# Mutations in a minibinder designed against an ArsR regulatory protein

The target was an ArsR regulatory protein from Bacillota, possibly a single domain of it. The site combined helical surfaces with neighboring loops and presented both hydrophobic and polar side chains.

Target sequence: MIIINNKDINKLSELFQLLAEKNRLKILFALEAEPLSVTEITKVTELSQPLVSFHLKALNEAGLIEKFRKSSFVFNKLSDKNLLFLIKSFINFSDGEFEKKENKSDSTFPFPPFCPPWK

Starting binder, 69 residues: SKEEERQKRLILWAAARLFFIGFLLNDGKPKKARKVAKRMLKKLEKEDPQLAEIAKLIFENMMENYENQ

The binder met this site mainly through its first and third helices. All structures and outcomes described here came from computation, not laboratory measurement. Each candidate was made from the best design so far and compared with it, and every mutation was in the binder.

## Leu10Ile and Phe23His

The predicted grip of the Leu10Ile/Phe23His candidate loosened sharply, and it could not be placed reliably on the target. In helix 1, Leu10 had made no consistent contact, whereas Phe23 had rested against target Ala20, Glu21, Leu25, Phe111 and Trp118. A more polar histidine may have suited this largely hydrophobic patch poorly. The starting design was kept.

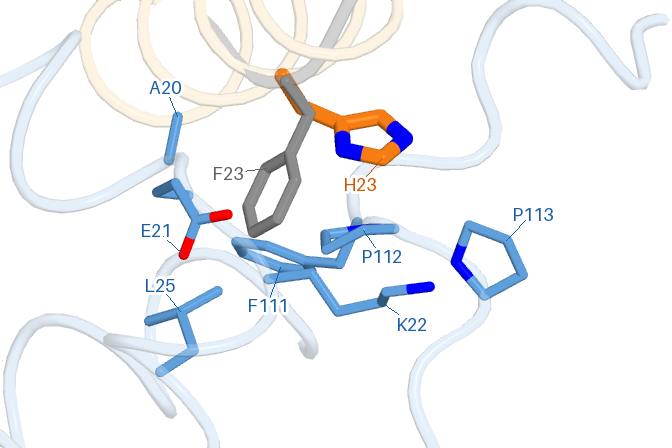
Phe23His near target Ala20, Glu21, Leu25 and Phe111, with the old side chain gray, the new one orange and target residues blue. Each close-up shows one of several predicted models, with close polar atoms joined by dashes; a bond that most other predictions lack is treated as absent in the text.

## Asn26Phe and Lys43Glu

With Asn26Phe and Lys43Glu in place, predicted binding fell steeply, leaving the binder's position uncertain. Asn26 in helix 1 had hydrogen-bonded to the backbone of target Ala20, which a phenylalanine side chain cannot do. Lys43 in helix 2 had lain against target Phe98, where glutamate might be repelled by the flanking Glu97 and Glu99. Both mutations were dropped.

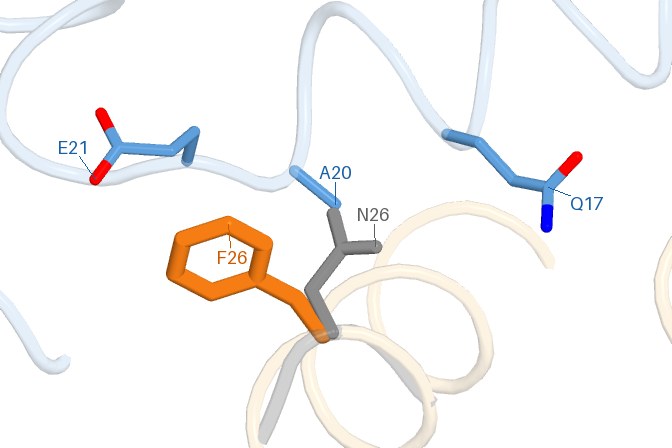
Asn26Phe laid onto the earlier design's pose, near target Gln17, Ala20 and Glu21.

## Phe20Asn and Asn61Gln

Phe20Asn and Asn61Gln greatly strengthened modelled binding. Position 20 in helix 1 gave up its contact with target Pro110. In helix 3, Gln61 lay against target Asn10 and Ser13 without the hydrogen bonds Asn61 had made to them.

These local losses did not explain the gain, but contacts appeared elsewhere. Binder Trp13 met target Glu97 and hydrogen-bonded to the backbone of Gly96, while binder Arg17 bonded to the backbone of target Phe93. Helix 1 may have settled more closely against this stretch. The candidate became the best design so far.

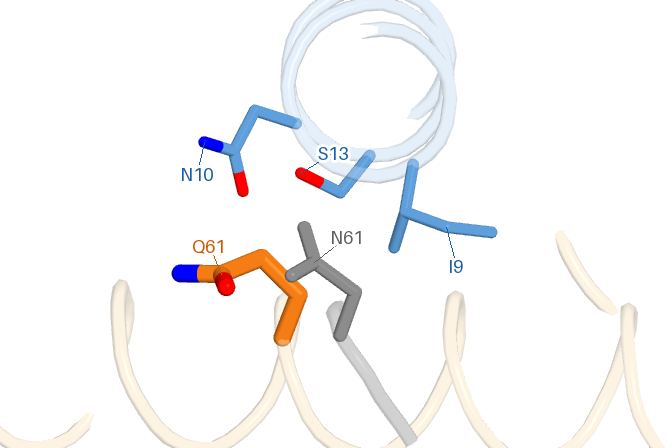
Asn61Gln beside target Ile9, Asn10 and Ser13.

## Gly22Val and Asn65Gln

The Gly22Val/Asn65Gln candidate had a much looser predicted grip and no dependable binding geometry. Gly22 in helix 1 had only grazed target Ala20, and a branched valine may have crowded that spot. Lengthening Asn65 in helix 3 could also have disturbed its hydrogen bond to target Gln17. Neither mutation was kept.

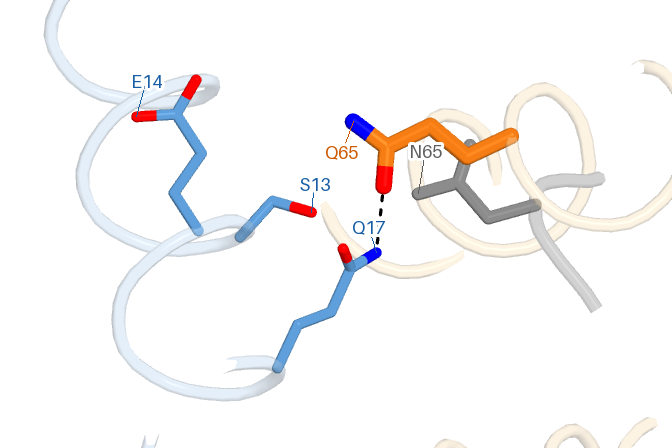
Asn65Gln near target Ser13, Glu14 and Gln17.

## Phe19Ile and Asn26Leu

With Phe19Ile and Asn26Leu, computed binding dropped markedly and no clear arrangement emerged. Phe19 in helix 1 had occupied a hydrophobic pocket formed by target Phe16, Leu19, Ala20, Leu25, Ile87 and Phe90. Isoleucine would probably fill less of it, while Leu26 could not reproduce the asparagine's hydrogen bond to target Ala20. The pair was discarded.

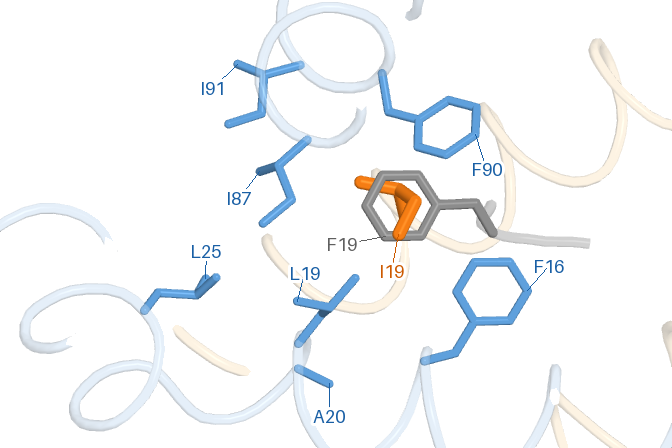
Phe19Ile among target Phe16, Leu19, Ala20, Leu25, Ile87 and Phe90.

## Arg9Met and Gln61Asn

Arg9Met and Gln61Asn greatly weakened predicted binding. In helix 1, Met9 still touched target Phe93 but lost the arginine's packing and backbone hydrogen bond with target Phe98. Binder Trp13 also lost target Gly96 and Glu97, suggesting a looser hold on that loop. Asn61 recovered its hydrogen bonds to target Asn10 and Ser13, and binder Asn20 reached target Phe109, but these evidently did not compensate. Neither change was retained.

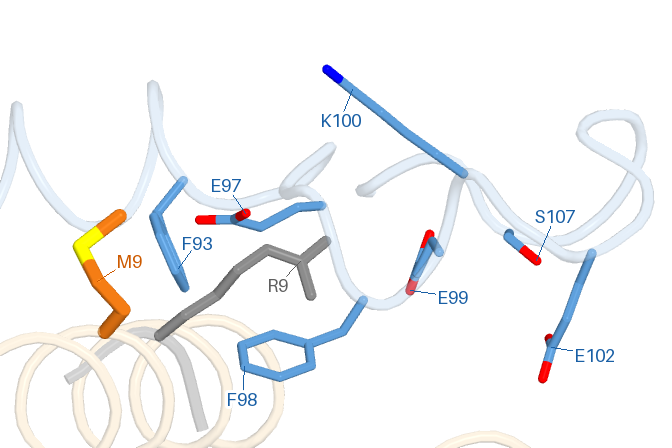
Arg9Met near target Phe93, Glu97, Phe98 and Glu99.

## Arg9Leu and Ala15Phe

The modelled grip of the Arg9Leu/Ala15Phe candidate loosened. Leu9 kept contact with target Phe98 but lost Phe93 and the backbone hydrogen bond. Phe15, also in helix 1, met the same target Phe16 and Phe90 as the alanine had, while binder Phe19 lost target Ala20 and Leu25. The added bulk may have displaced Phe19 without gaining new partners. Both mutations were set aside.

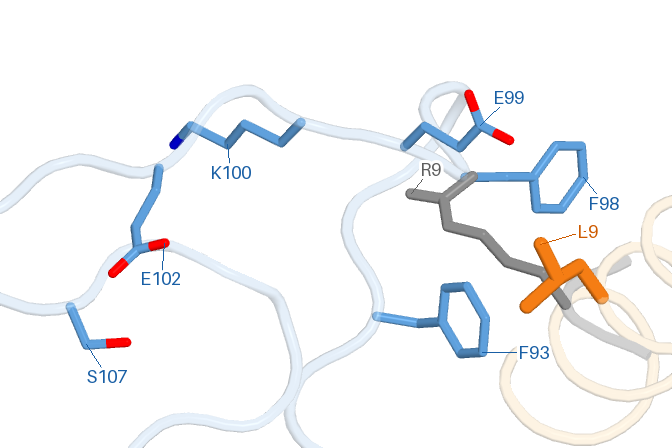
Arg9Leu near target Phe93, Phe98 and Glu99.

## Phe23Val and Ile58Val

With Phe23Val and Ile58Val, predicted binding fell substantially. Val23 retained target Ala20 and reached Pro110 but lost Glu21 and Leu25. Val58 in helix 3 still met target Ile9, Leu12, Ser13 and Phe16. The lost reach at position 23 was the more visible change, although either smaller side chain could have left a gap. The candidate was not carried forward.

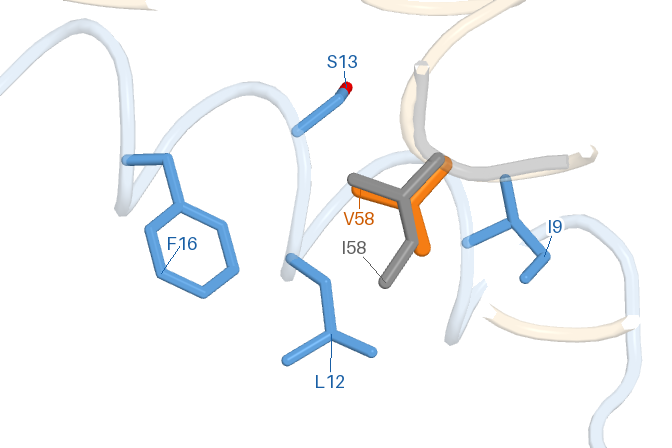
Ile58Val against target Ile9, Leu12, Ser13 and Phe16.

## Leu18Lys and Met62Phe

Leu18Lys and Met62Phe severely weakened computed binding and left the placement unresolved. Leu18 in helix 1 and Met62 in helix 3 had both lain against target Phe16, with Met62 also meeting Ser13 and Gln17. Burying a lysine charge there could be costly, and a rigid ring might fit worse than flexible methionine. Both were rejected.

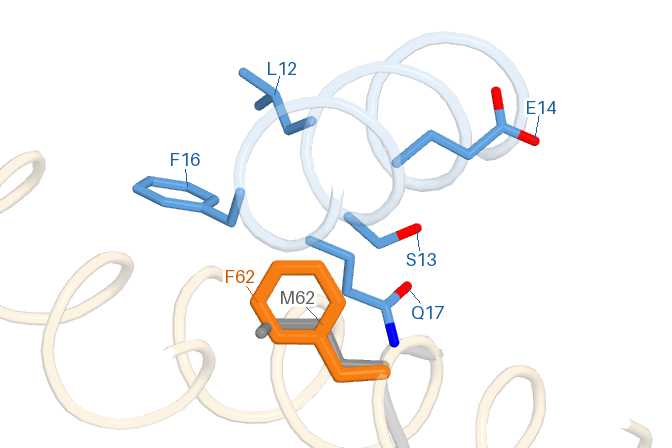
Met62Phe laid onto the earlier design's pose, near target Ser13, Phe16 and Gln17.

## Gln61His and Tyr66Gln

The Gln61His/Tyr66Gln candidate's predicted grip loosened considerably. His61 kept its packing against target Asn10 and Ser13 and added a hydrogen bond to Asn10. Position 66, also in helix 3, only brushed target Gln17 before and after. Binder Phe19 lost target Ala20, but the contacts did not account for so large a decline. Neither mutation was adopted.

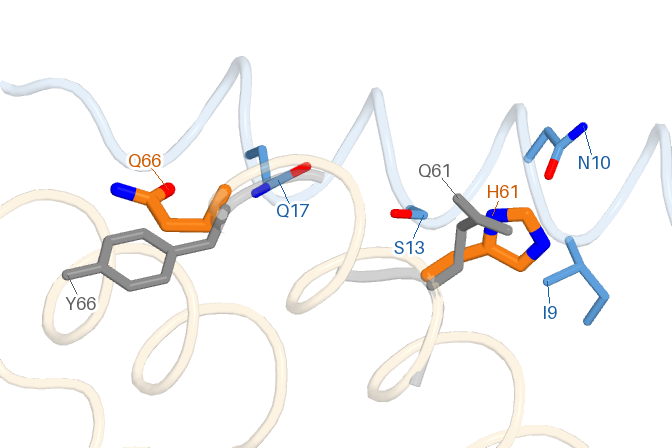
Gln61His and Tyr66Gln near target Asn10, Ser13 and Gln17.

## Leu12Ile, Leu18Met and Ile58Tyr

With Leu12Ile, Leu18Met and Ile58Tyr, expected binding fell sharply and the complex became uncertain. Leu12 in helix 1 had contacted target Ser89 and Phe93, while Leu18 and Ile58 had shared target Phe16. Tyrosine may have been too bulky for the snug seat at position 58, though the effects could not be separated. All were dropped.

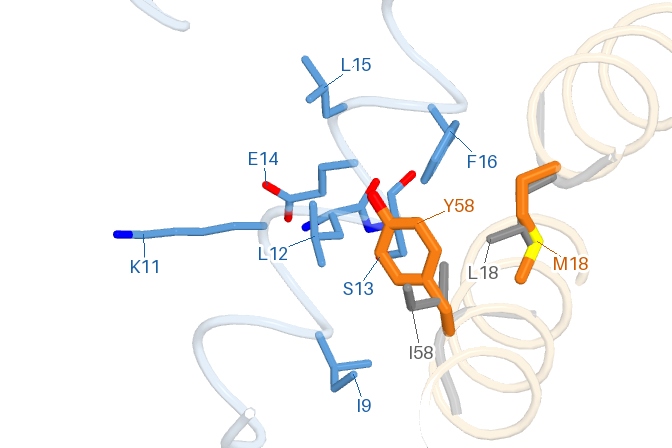
Ile58Tyr and Leu18Met laid onto the earlier design's pose, near target Ile9, Leu12, Ser13 and Phe16.

## Arg39Lys and Lys43Arg

Arg39Lys and Lys43Arg, both in helix 2, strengthened predicted binding. Position 39 had no persistent target contact with either residue. Arg43 preserved the packing against target Phe98 and added a salt bridge to Glu99, plausibly through its longer reach. Although binder Trp13 lost target Glu97 and binder Phe19 lost target Ala20, this became the best design so far.

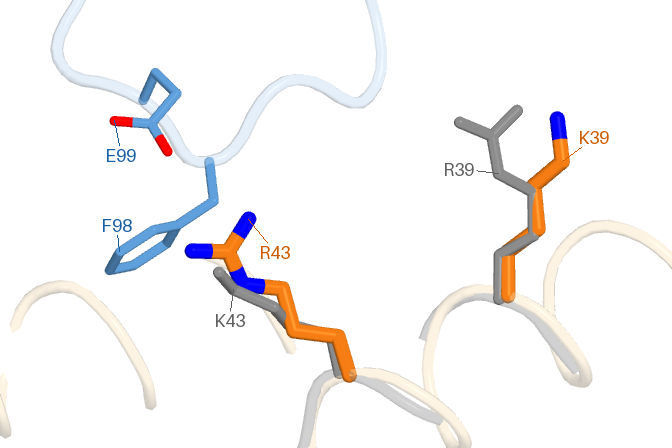
Lys43Arg and Arg39Lys with target Phe98 and Glu99.

## Leu18Ala, Leu51Phe and Asn65Gln

The Leu18Ala/Leu51Phe/Asn65Gln candidate had a far looser modelled grip and could not be positioned with confidence. Alanine would cover less of target Phe16 than Leu18 had, while Leu51 in helix 3 had only skimmed target Ile2. Asn65Gln again put the hydrogen bond to target Gln17 at risk, but it was never tested alone. None was kept.

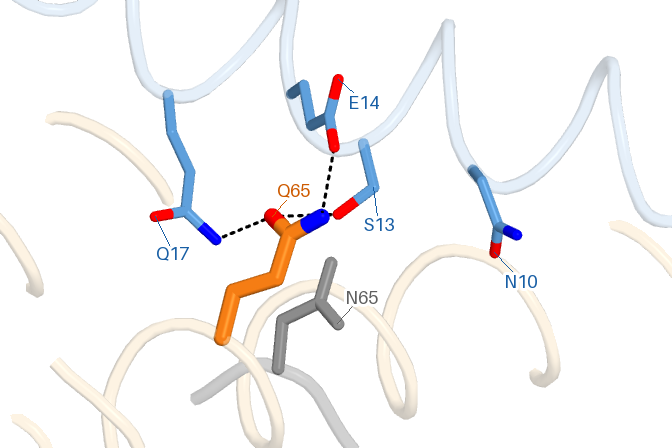
Asn65Gln near target Asn10, Ser13, Glu14 and Gln17.

## Leu18Ile and Phe19Ile

With Leu18Ile and Phe19Ile, predicted binding fell. Ile18 still met target Phe16, and Ile19 stayed in the pocket, exchanging target Leu25 for Ala20. Binder Met62 lost target Phe16 and its backbone hydrogen bond to Gln17, while binder Leu12 gained target Phe90. The branched side chains may have shifted the packing unfavorably, and they were not retained.

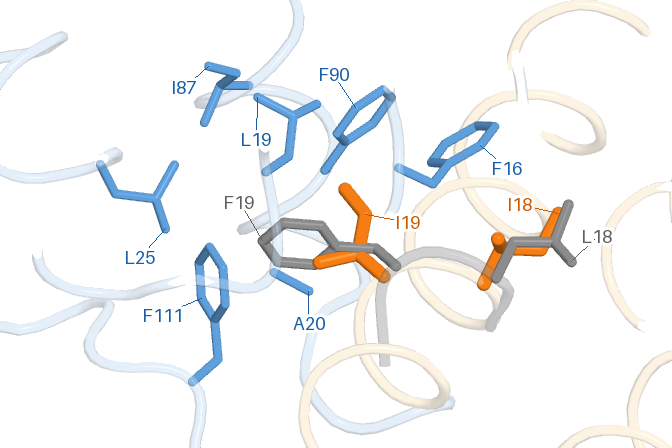
Phe19Ile and Leu18Ile among target Phe16, Leu19, Ala20, Leu25 and Phe90.

## Leu10Phe, Gly22Ala and Tyr66Leu

Leu10Phe, Gly22Ala and Tyr66Leu strengthened computed binding. Phe10 kept the contact that Leu10 had by then formed with target Phe98, and Leu66 remained at the fringe of target Gln17. Ala22 fitted against target Phe16 and Gln17, while binder Phe19 regained target Ala20 and binder Met62 lost target Phe16. A methyl group may have filled a space too tight for valine, and alanine also favors helices, but no mutation could be credited alone. This became the best design so far.

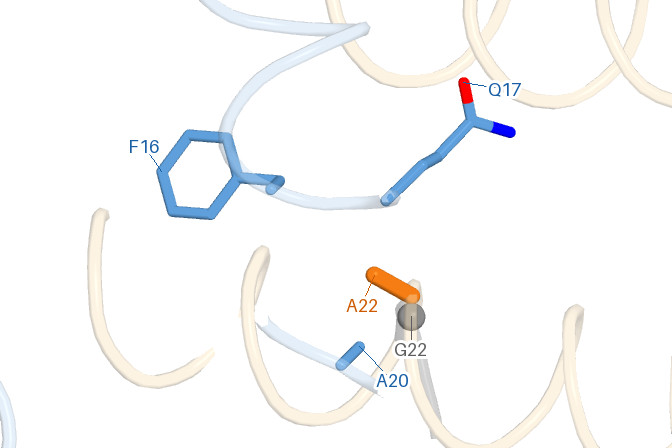
Gly22Ala beside target Phe16, Gln17 and Ala20.

## Arg6Lys, Gln61Arg and Leu66Gly

The predicted grip of the Arg6Lys/Gln61Arg/Leu66Gly candidate loosened greatly. In helix 1, Lys6 lost the arginine's contact with target Phe98 and its salt bridge to Glu99. Binder Arg9 and Trp13 also lost their hydrogen bonds to the target backbone, suggesting that the loop had shifted. Arg61 hydrogen-bonded to target Asn10, while Gly66 stayed peripheral to target Gln17 and may have destabilized helix 3. The mutations were discarded.

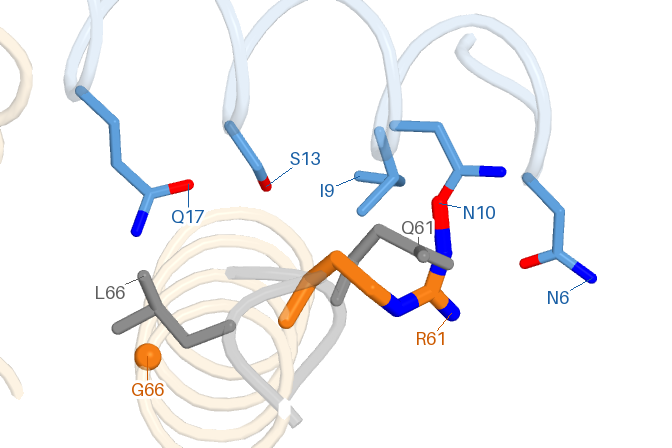
Gln61Arg and Leu66Gly near target Asn10, Ser13 and Gln17.

## The final design

The best design overall carried Leu10Phe, Phe20Asn, Gly22Ala, Arg39Lys, Lys43Arg, Asn61Gln and Tyr66Leu. It was predicted to bind far better than the starting design, with a confidently modelled interface in which binder Lys39 also formed a salt bridge to target Glu97.

Final sequence: SKEEERQKRFILWAAARLFNIAFLLNDGKPKKARKVAKKMLKRLEKEDPQLAEIAKLIFEQMMENLENQ

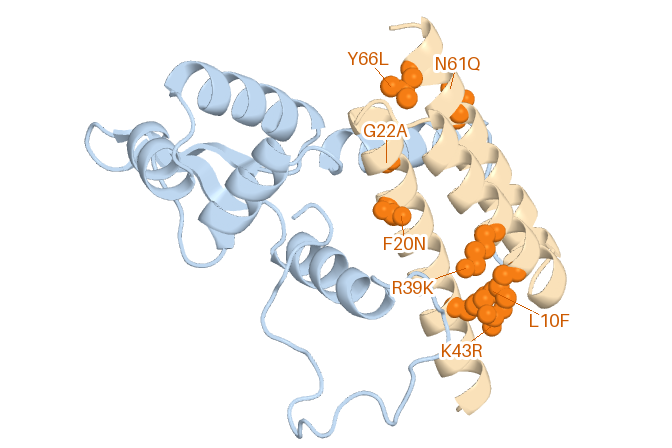
The final complex, with the target pale blue, the binder pale orange and side chains that differ from the start as orange spheres.

## What the predictions favor

Because mutations came in groups, these preferences are inferences. The predictions favored a closely fitted hydrophobic core around target Phe16, Ala20, Leu25 and Phe90, supplied by binder Leu18, Phe19, Phe23, Ile58 and Met62, with small alanines at positions 15 and 22. Charge or altered size and branching among the larger core residues accompanied weaker predicted binding.

Along target Phe93 to Glu99, they favored aromatic binder residues at positions 10 and 13 and arginines at 6, 9, 17 and 43, combining packing with backbone hydrogen bonds and salt bridges. Acidic residues facing this loop, and replacements for these arginines, appeared best avoided.

At the polar edge, the predictions favored binder Asn26 and Asn65 for hydrogen bonds around target Gln17 and Ala20, and Gln61 against target Asn10 and Ser13. Extra hydrogen bonds at position 61 never accompanied a predicted gain, so the fit of the whole interface appeared to matter more than any one added bond.